The surface of the target that this binder covers is built mostly from one helix and the short loop that follows it, with the faces of several neighboring strands alongside. It is mixed ground: small alanines and an isoleucine, a tyrosine, and a scatter of acidic side chains around them. The target is a NUDIX hydrolase from a Candidatus Saccharibacteria bacterium, and the sequence shown may be only one of its domains. Every structure and every binding result described here is the output of a model, not a laboratory measurement.

Target sequence: MSEMVQLVDEDGNFQRAVERDEVDEYPDLHMVIVELVLMNSVGEFLYHERHPSKSEAGKIDHVCGAVREGETPEEAARREALEEVELEVGELKEVARGVNEYGRYRMLFVGEFDQVPTLSPTNEEASYVAKATLDELQAIQTAGQLFVNSFFSSIDQAVSI

Starting binder, a 63-residue minibinder: SMLEEIYDALIAEHKQIVKRIDELEGSGRAEEYAGEIARLRERKGEVNFEIIAIVRAMKEAAQ

A model of the two together, with the target as the first chain:
């Protein structure tokens, strides 16, 4: 059974909920996604490598996912943090929203983490979770590690608040 | 210096791993190579951690 996700117009106004595999049937509407940048007091960012079973497998990403029918974007961010990186997050702050380059209505949240979780062996969202500073992440990018397209720009938005 | 040599070697290894994964996934026979791809992804993650550690060491040595 495909999950039910929310579609909005360009301005973020709710229009309908559809099964995720039906999203492309509504080219003028935008699936709502959340992205959550997690950072600590010493300038490190939590990141994970996307599991081989997922699209964009092997790329480094922030917590990210679609907003389901019946949940708020903040609730989706909390659920995705728990599912993807097995982290129960505290206070979240929304710092940006709008249609992104892929046609999704993306809402960016910032939160804090204290310790890097140890993932259960059954986790099928992430191959591993880790932390690094921006300079360190840029170094593995130079080595050829691929990141999702928004990874660094989301960090820039998160630290500018 | 020793740290720069280690760094350069890790960068080279990382690039070779990425290239090999791309070759295997693009072969049309990715399922036959699933075990090798999994080992390569695991090693790639280890190399990332080593690169991060070397960057920290080089930064500390420069101070």
């Amino acid at each position: 059974m495909s999950e039910m996700v929310q579609l909005v117009d360009e301005d973020g106004n709710f229009q309908r909920a559809v099964e995720r595999d039906e999203v492309d049937e509504y080219p003028d509407l935008h699936m709502v996604i959340v992205e959550l940048v997690l950072m600590n007091s010493v300038g490190e960012f939590l990141y994970h490598e996307r599991h081989p079973s997922k699209s964009e497998a092997g790329k480094i990403d922030h917590v990210c996912g679609a907003v389901r029918e019946g949940e708020t974007p903040e609730e989706a961010a909390r659920r995705e943090a728990l599912e993807e990186v097995e982290l129960e997050v505290g206070e979240l702050k929304e710092v940006a929203r709008g249609v992104n380059e892929y046609g999704r209505y993306r809402m960016l949240f910032v939160g804090e983490f204290d310790q890097v979780p140890t993932l259960s062996p059954t986790n099928e969202e992430a191959s591993y979770v880790a932390k690094a500073t921006l300079d360190e992440l840029q170094a593995i990018q130079t080595a050829g590690q691929l990141f999702v397209n928004s990874f660094f720009s989301s960090i820039d938005q998160a630290v500018s608040i | 210096s020793m740290l720069e040599e280690i760094y350069d070697a890790l960068i080279a290894e990382h690039k070779q791993i990425v290239k090999r994964i791309d070759e295997l996934e693009g072969s049309g026979r990715a399922e036959e190579y699933a075990g090798e791809i999994a080992r390569l992804r695991e090693r790639k993650g280890e190399v990332n951690f080593e690169i991060i550690a070397i960057v920290r060491a080089m930064k500390e040595a420069a101070q």

Two binder helices make the modelled contact. On helix 1, I11, H14 and K15 gather around the target's A143, with H14 reaching on to G144 and Q145. On helix 2, F49 lies against the target's Y128 and A130, while N48, I51, I52 and V55 line its helix at E136, A139 and I140. Charged binder residues sit among them: K44 pairs with the target's E49, R56 with E44 and E136, and K59 with D135. This design is the first incumbent, and each trial changes one residue of whichever design is the incumbent at that point.

The first trial is K44H, on helix 2. In the incumbent, K44 forms a salt bridge with the target's E49 and a hydrogen bond to Q145. Under K44H, binding to the target is predicted to be far worse, and the incumbent stays. The model gives no trustworthy placement for H44, so its contacts can't be read. A likely reason is charge: histidine is mostly neutral near physiological pH and makes a poorer partner for E49 than lysine does.

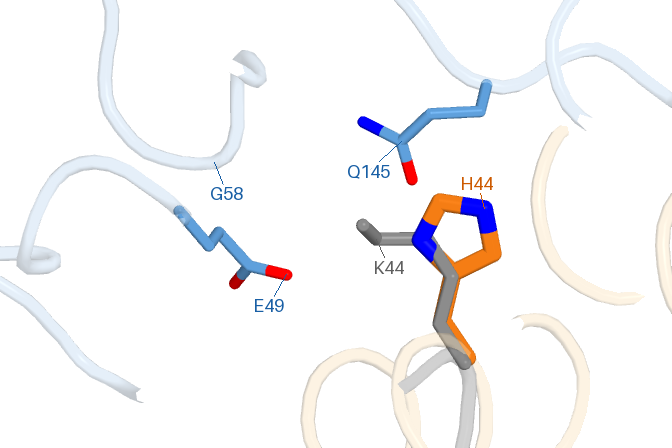
Close-up of K44H near the target's E49 and Q145, with the old side chain in gray, the new one in orange and the target's residues in blue. In every panel, a dashed line is a polar contact in that particular model; the text follows the consensus of the predictions, so the two can differ.

The next trial is F49Y, also on helix 2, where F49 rests on the target's Y128 and A130. Shown here is a binder carrying one extra hydroxyl, and it is predicted to bind worse than the incumbent, which is kept. Y49 holds no lasting contact with the target, and the neighboring I52 loses its packing on I140. The added polar group probably suits this greasy contact poorly.

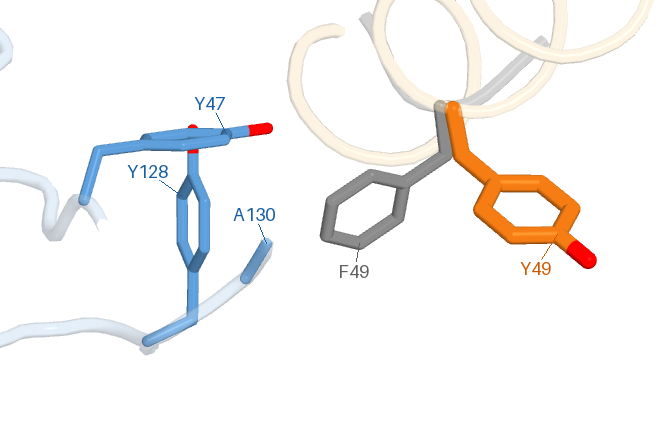
Close-up of F49Y with the target's Y47, Y128 and A130.

V55G removes a whole side chain from helix 2, one that packs against the target's E136. Quick pass on V55G: it looks binding-neutral in the model, about level with the incumbent, which remains in place. G55 makes no stable contact, and I51 also gives up its packing on A139. The contacts alone don't explain why these losses cost so little.

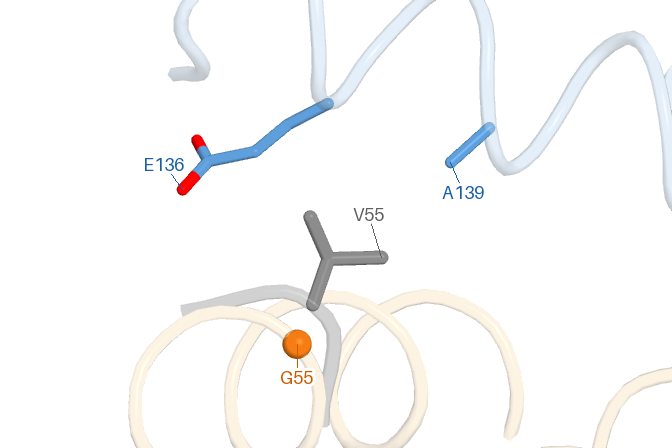
Close-up of V55G with the target's E136 and A139.

In the trial of G45E, a glycine on helix 2 that only grazes the target's Y128 gains a long, acidic side chain. The entry for G45E against the target reads as a predicted improvement on the incumbent, so the edit is carried forward. E45 now packs against Y128, and the likely benefit is simply that there is a side chain long enough to cover part of that ring.

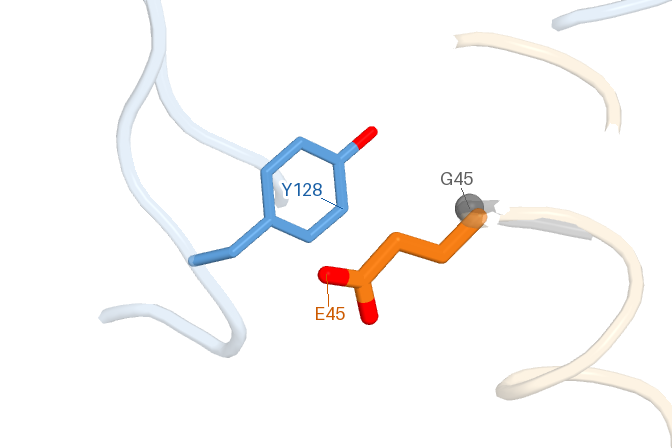
Close-up of G45E with the target's Y128.

With E45 in place, the next trial is K15I on helix 1, where K15 packs on the target's A143. What K15I produces, where the target is concerned, is weaker predicted binding, and the incumbent is unchanged. I15 only just reaches A143. The shorter side chain probably covers less of that spot than the long carbon chain of lysine.

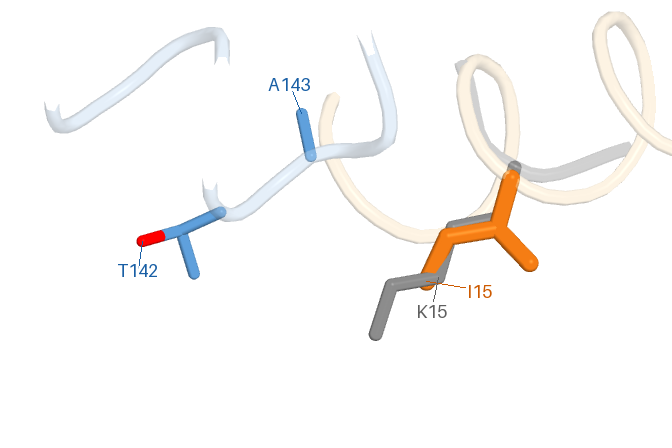
Close-up of K15I with the target's T142 and A143.

D22E lengthens an acidic side chain on helix 1 at a position with no stable contact to the target. Under D22E, predicted binding is about the same, and the edit is not kept. E22 comes within glancing distance of the target's L146 and no more. The charge is unchanged and the contact is marginal, so a flat result is unsurprising.

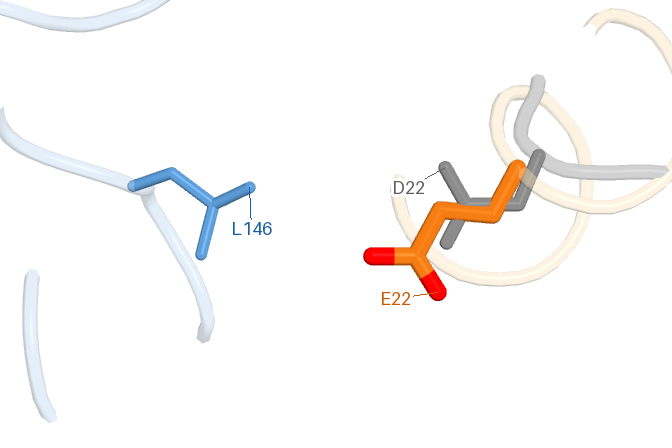
Close-up of D22E with the target's L146.

F49 comes up again, this time as F49I, which keeps the residue nonpolar but removes the ring that packs on the target's Y128 and A130. The binder carrying F49I is predicted to fall behind the incumbent, which stays. I49 keeps no lasting contact with the target. Set beside F49Y, this suggests that the position favors a side chain that is both aromatic and free of polar groups.

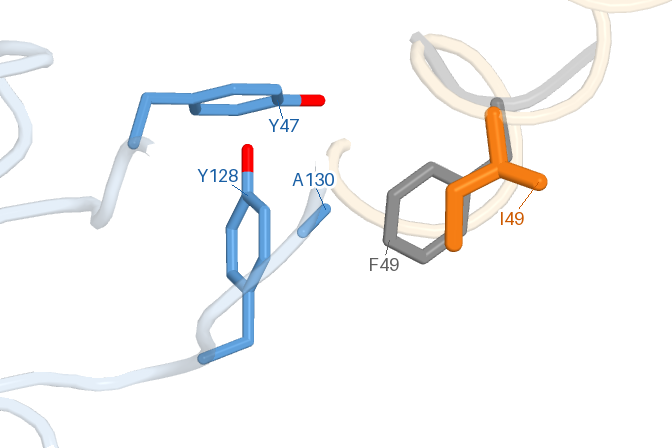
Close-up of F49I with the target's Y47, Y128 and A130.

N48Y places a large aromatic ring on helix 2, where N48 packs on the target's I140 and hydrogen-bonds to Q145. A quick pass on N48Y suggests that it hurts binding badly, with a prediction far below the incumbent, which is retained. The model can't place Y48 with any confidence, so there are no new contacts to interpret. Tyrosine is much bulkier than asparagine, and lack of room is a plausible cause.

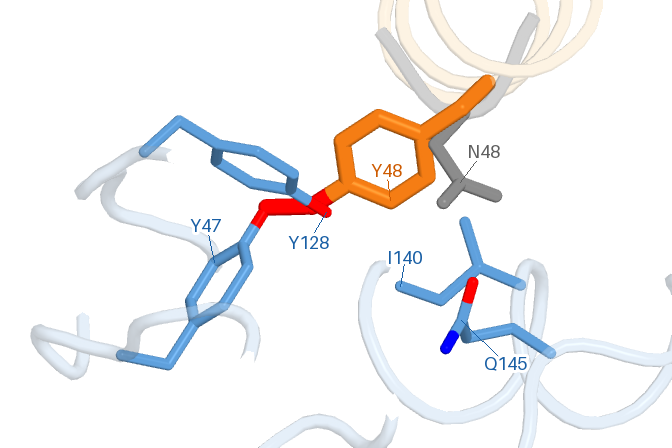
Close-up of N48Y with the target's Y47, Y128, I140 and Q145.

K44F returns to the lysine that pairs with the target's E49 and hydrogen-bonds to Q145, replacing it with an uncharged ring. The entry for K44F is a large predicted regression from the incumbent, which holds. F44 packs on Q145, but the salt bridge is gone, and the binder's E45 now sits close to E49, like charge near like. H14 also loses its hydrogen bond to the backbone of A143 and its packing on G144 and Q145. Loss of the positive charge facing E49 is the likeliest root.

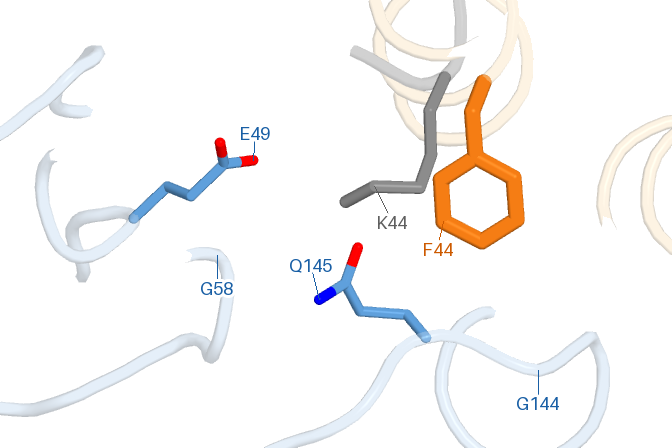
Close-up of K44F with the target's E49, G144 and Q145.

E45Q tests the residue gained earlier, keeping its length but removing its negative charge; E45 packs on the target's Y128. What E45Q produces is essentially unaltered predicted binding, and E45 stays. Q45 packs on Y128 just as E45 does, which suggests that the reach of the side chain matters here more than its charge.

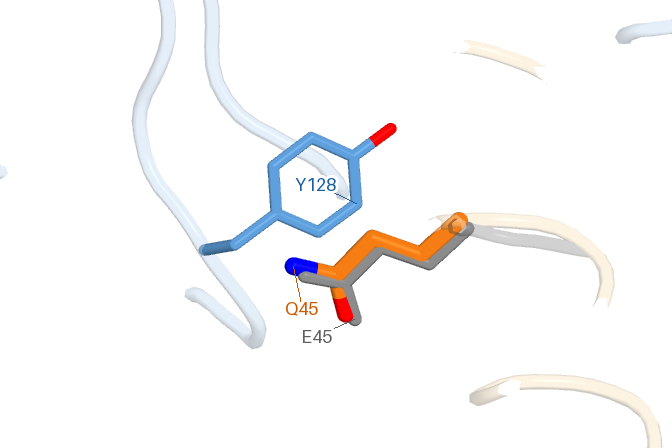
Close-up of E45Q with the target's Y128.

I52R puts a long, charged side chain on helix 2 in place of an isoleucine that packs on the target's E136 and I140. Under I52R, binding is predicted to be far worse, and the incumbent stands. R52 still packs on E136 and gains a hydrogen bond to Y47, yet contact with I140 is lost. Nearby, H14 leaves G144, N48 loses its hydrogen bond to Q145, and F49 leaves Y128. A charged group is probably a poor replacement for a nonpolar one beside I140.

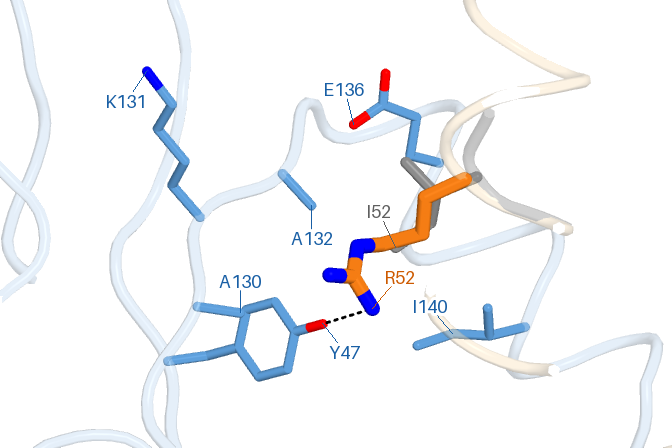
Close-up of I52R with the target's Y47, E136 and I140.

R56M swaps a charged side chain on helix 2 for a nonpolar one of similar reach. R56 forms salt bridges with the target's E44 and E136, and packs on E136 as well. The binder carrying R56M is predicted to do far worse than the incumbent, which is kept. M56 still packs on E136, but both salt bridges are missing, so the lost charge is the natural suspect.

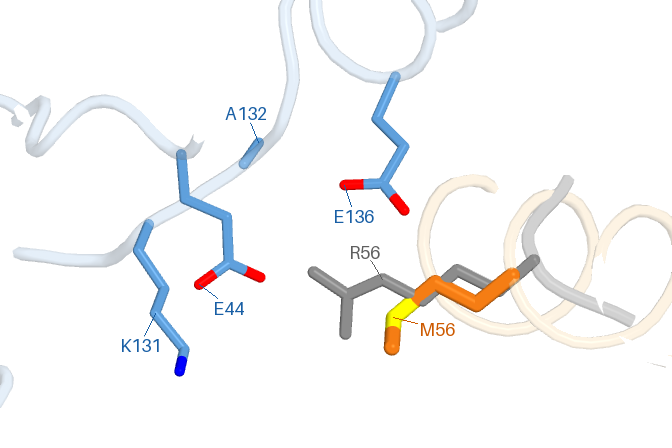
Close-up of R56M with the target's E44 and E136.

H14Y changes the helix 1 residue that hydrogen-bonds to the backbone of the target's A143 and packs on A143, G144 and Q145. A quick pass on H14Y points to much poorer predicted binding, and H14 remains. Y14 packs on the same three residues and gains a hydrogen bond to Q145, while N48 gains one to Y128. What disappears is the bond to the A143 backbone. That may matter, though the contacts don't fully account for so large a drop.

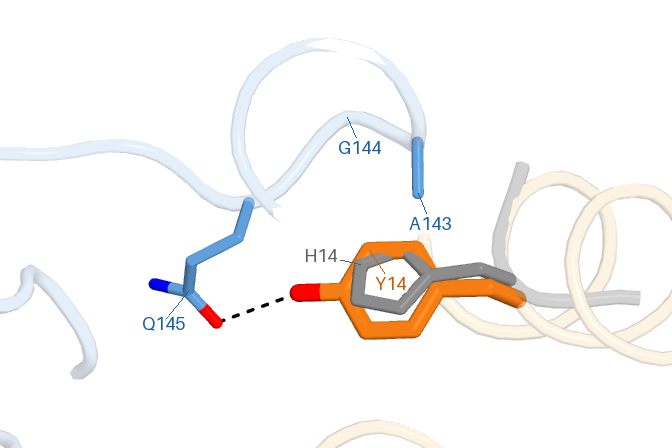
Close-up of H14Y with the target's A143, G144 and Q145.

I11L is a mild exchange on helix 1, one nonpolar side chain for another of equal size, at a residue that packs on the target's A143. The entry for I11L shows no real predicted change from the incumbent, which continues. L11 packs on A143 as I11 does, in keeping with the similar chemistry of the two.

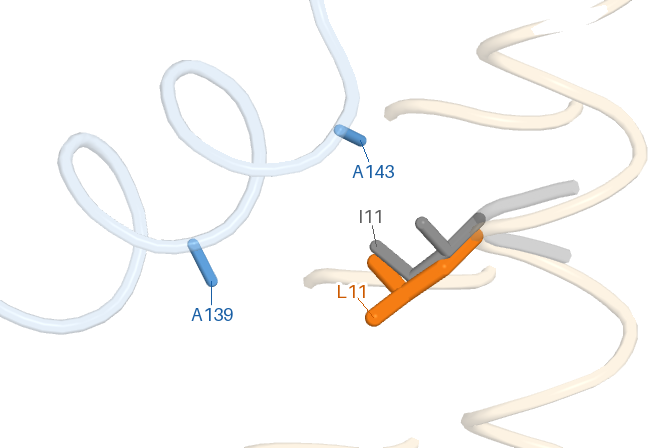
Close-up of I11L with the target's A139 and A143.

K59L removes a positive charge from helix 2, where K59 forms a salt bridge with the target's D135. What K59L produces is far weaker predicted binding, and the lysine stays. L59 has no stable contact with the target. A nonpolar side chain can't pair with an acid, which is the likely cause.

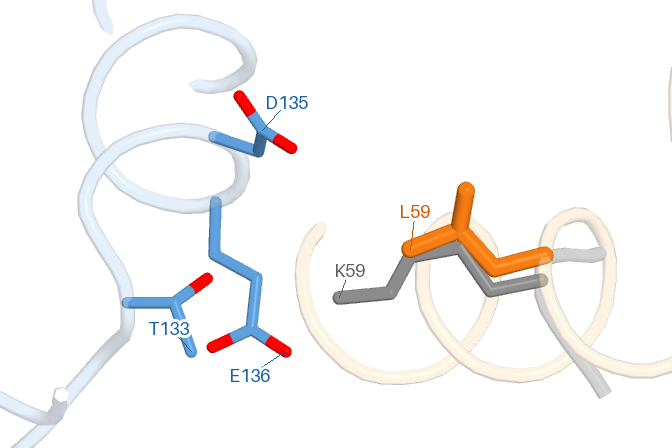
Close-up of K59L with the target's D135 and E136.

K44H is tried a second time, now with E45 beside it. K44 still holds its salt bridge to the target's E49 and its hydrogen bond to Q145. Under K44H, binding is again predicted to be far worse, and the incumbent is unchanged. H44 again lacks a dependable placement. The neighboring E45 doesn't rescue the edit, and weaker pairing with E49 remains the likely explanation.

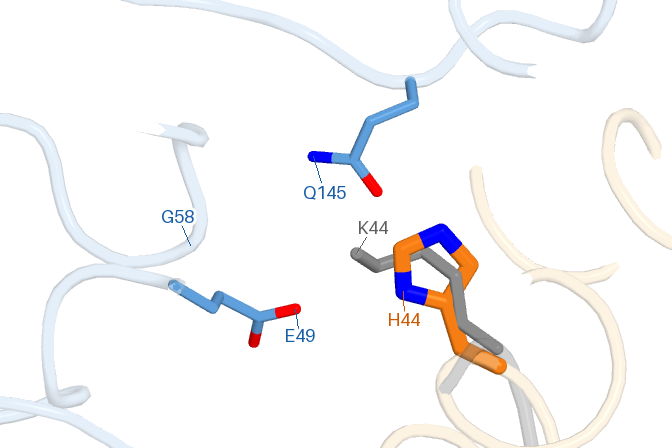
Close-up of K44H, in the design that carries E45, with the target's E49 and Q145.

N48H revisits the helix 2 residue that packs on the target's I140 and hydrogen-bonds to Q145, this time with a smaller ring than tyrosine's. The binder carrying N48H is predicted to outperform the incumbent by a wide margin, and the edit is carried forward. H48 packs on Y47 and I140 and hydrogen-bonds to Y47, giving up the bond to Q145. K15 gains a backbone-to-backbone hydrogen bond with A143, while H14 leaves G144 and I51 leaves A139. A ring that is both polar and modest in size probably suits this spot beside a tyrosine.

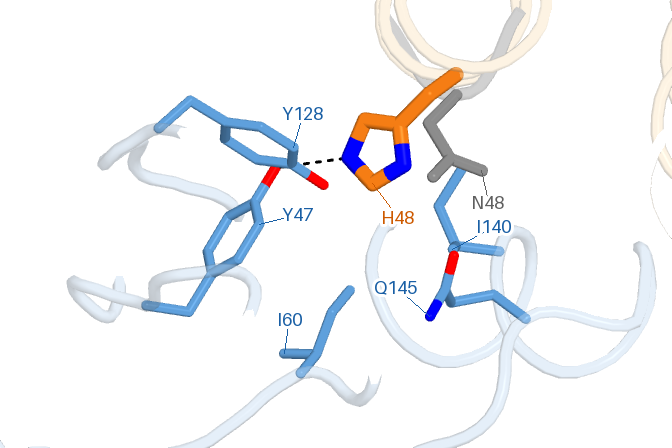
Close-up of N48H with the target's Y47, I140 and Q145.

A53E adds a negative charge to helix 2 at a residue with no stable contact to the target. A quick pass on A53E suggests that it is binding-neutral, and the incumbent keeps A53. E53 makes no stable contact either, which fits the flat prediction.

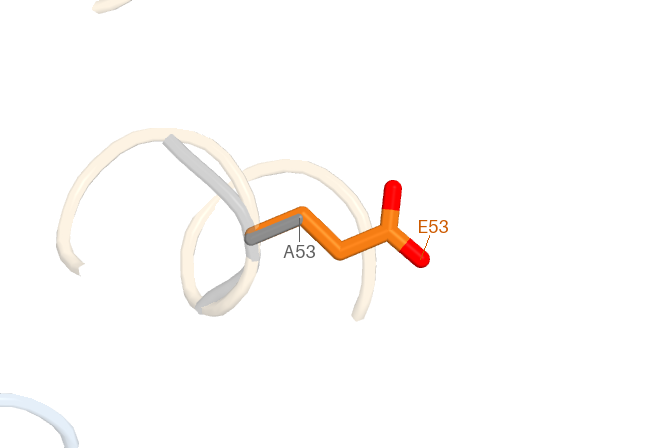
Close-up of A53E, with no target residue close enough to be drawn.

The best design overall is therefore the starting binder with G45E and N48H, predicted to bind far better than the start, with a confidently modelled interface.

Final binder: SMLEEIYDALIAEHKQIVKRIDELEGSGRAEEYAGEIARLRERKEEVHFEIIAIVRAMKEAAQ

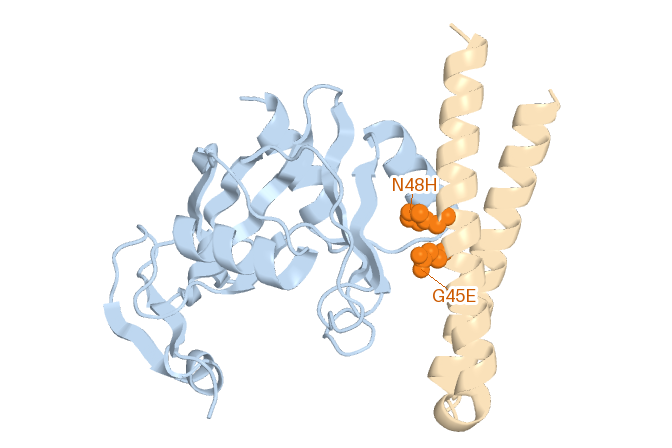
The whole final complex, with the target in pale blue, the binder in pale orange, and the side chains that differ from the start as orange spheres.

Taken together, the predictions favor a binder that answers this target's acids with positive charge. K44 facing E49, R56 facing E44 and E136, and K59 facing D135 each do far worse when replaced by the residues tried here, so those charges are best left alone. Between them, the surface asks for nonpolar side chains: a phenylalanine at 49 against Y128 and A130, and an isoleucine at 52 against I140, where arginine fares badly. Position 48 favors histidine, which can both pack and hydrogen-bond beside Y47, and disfavors the bulkier tyrosine. Position 45 wants length over Y128, with glutamate and glutamine about equal. On helix 1, H14 and K15 are worth keeping around A143, though the reason for H14 is less certain. I11L, D22E, A53E and V55G change little, so those positions look more forgiving, at least toward these edits. What to avoid is trading a paired charge for a neutral side chain, placing polar or charged groups in the nonpolar contacts, and assuming that a new hydrogen bond makes up for what an edit removes.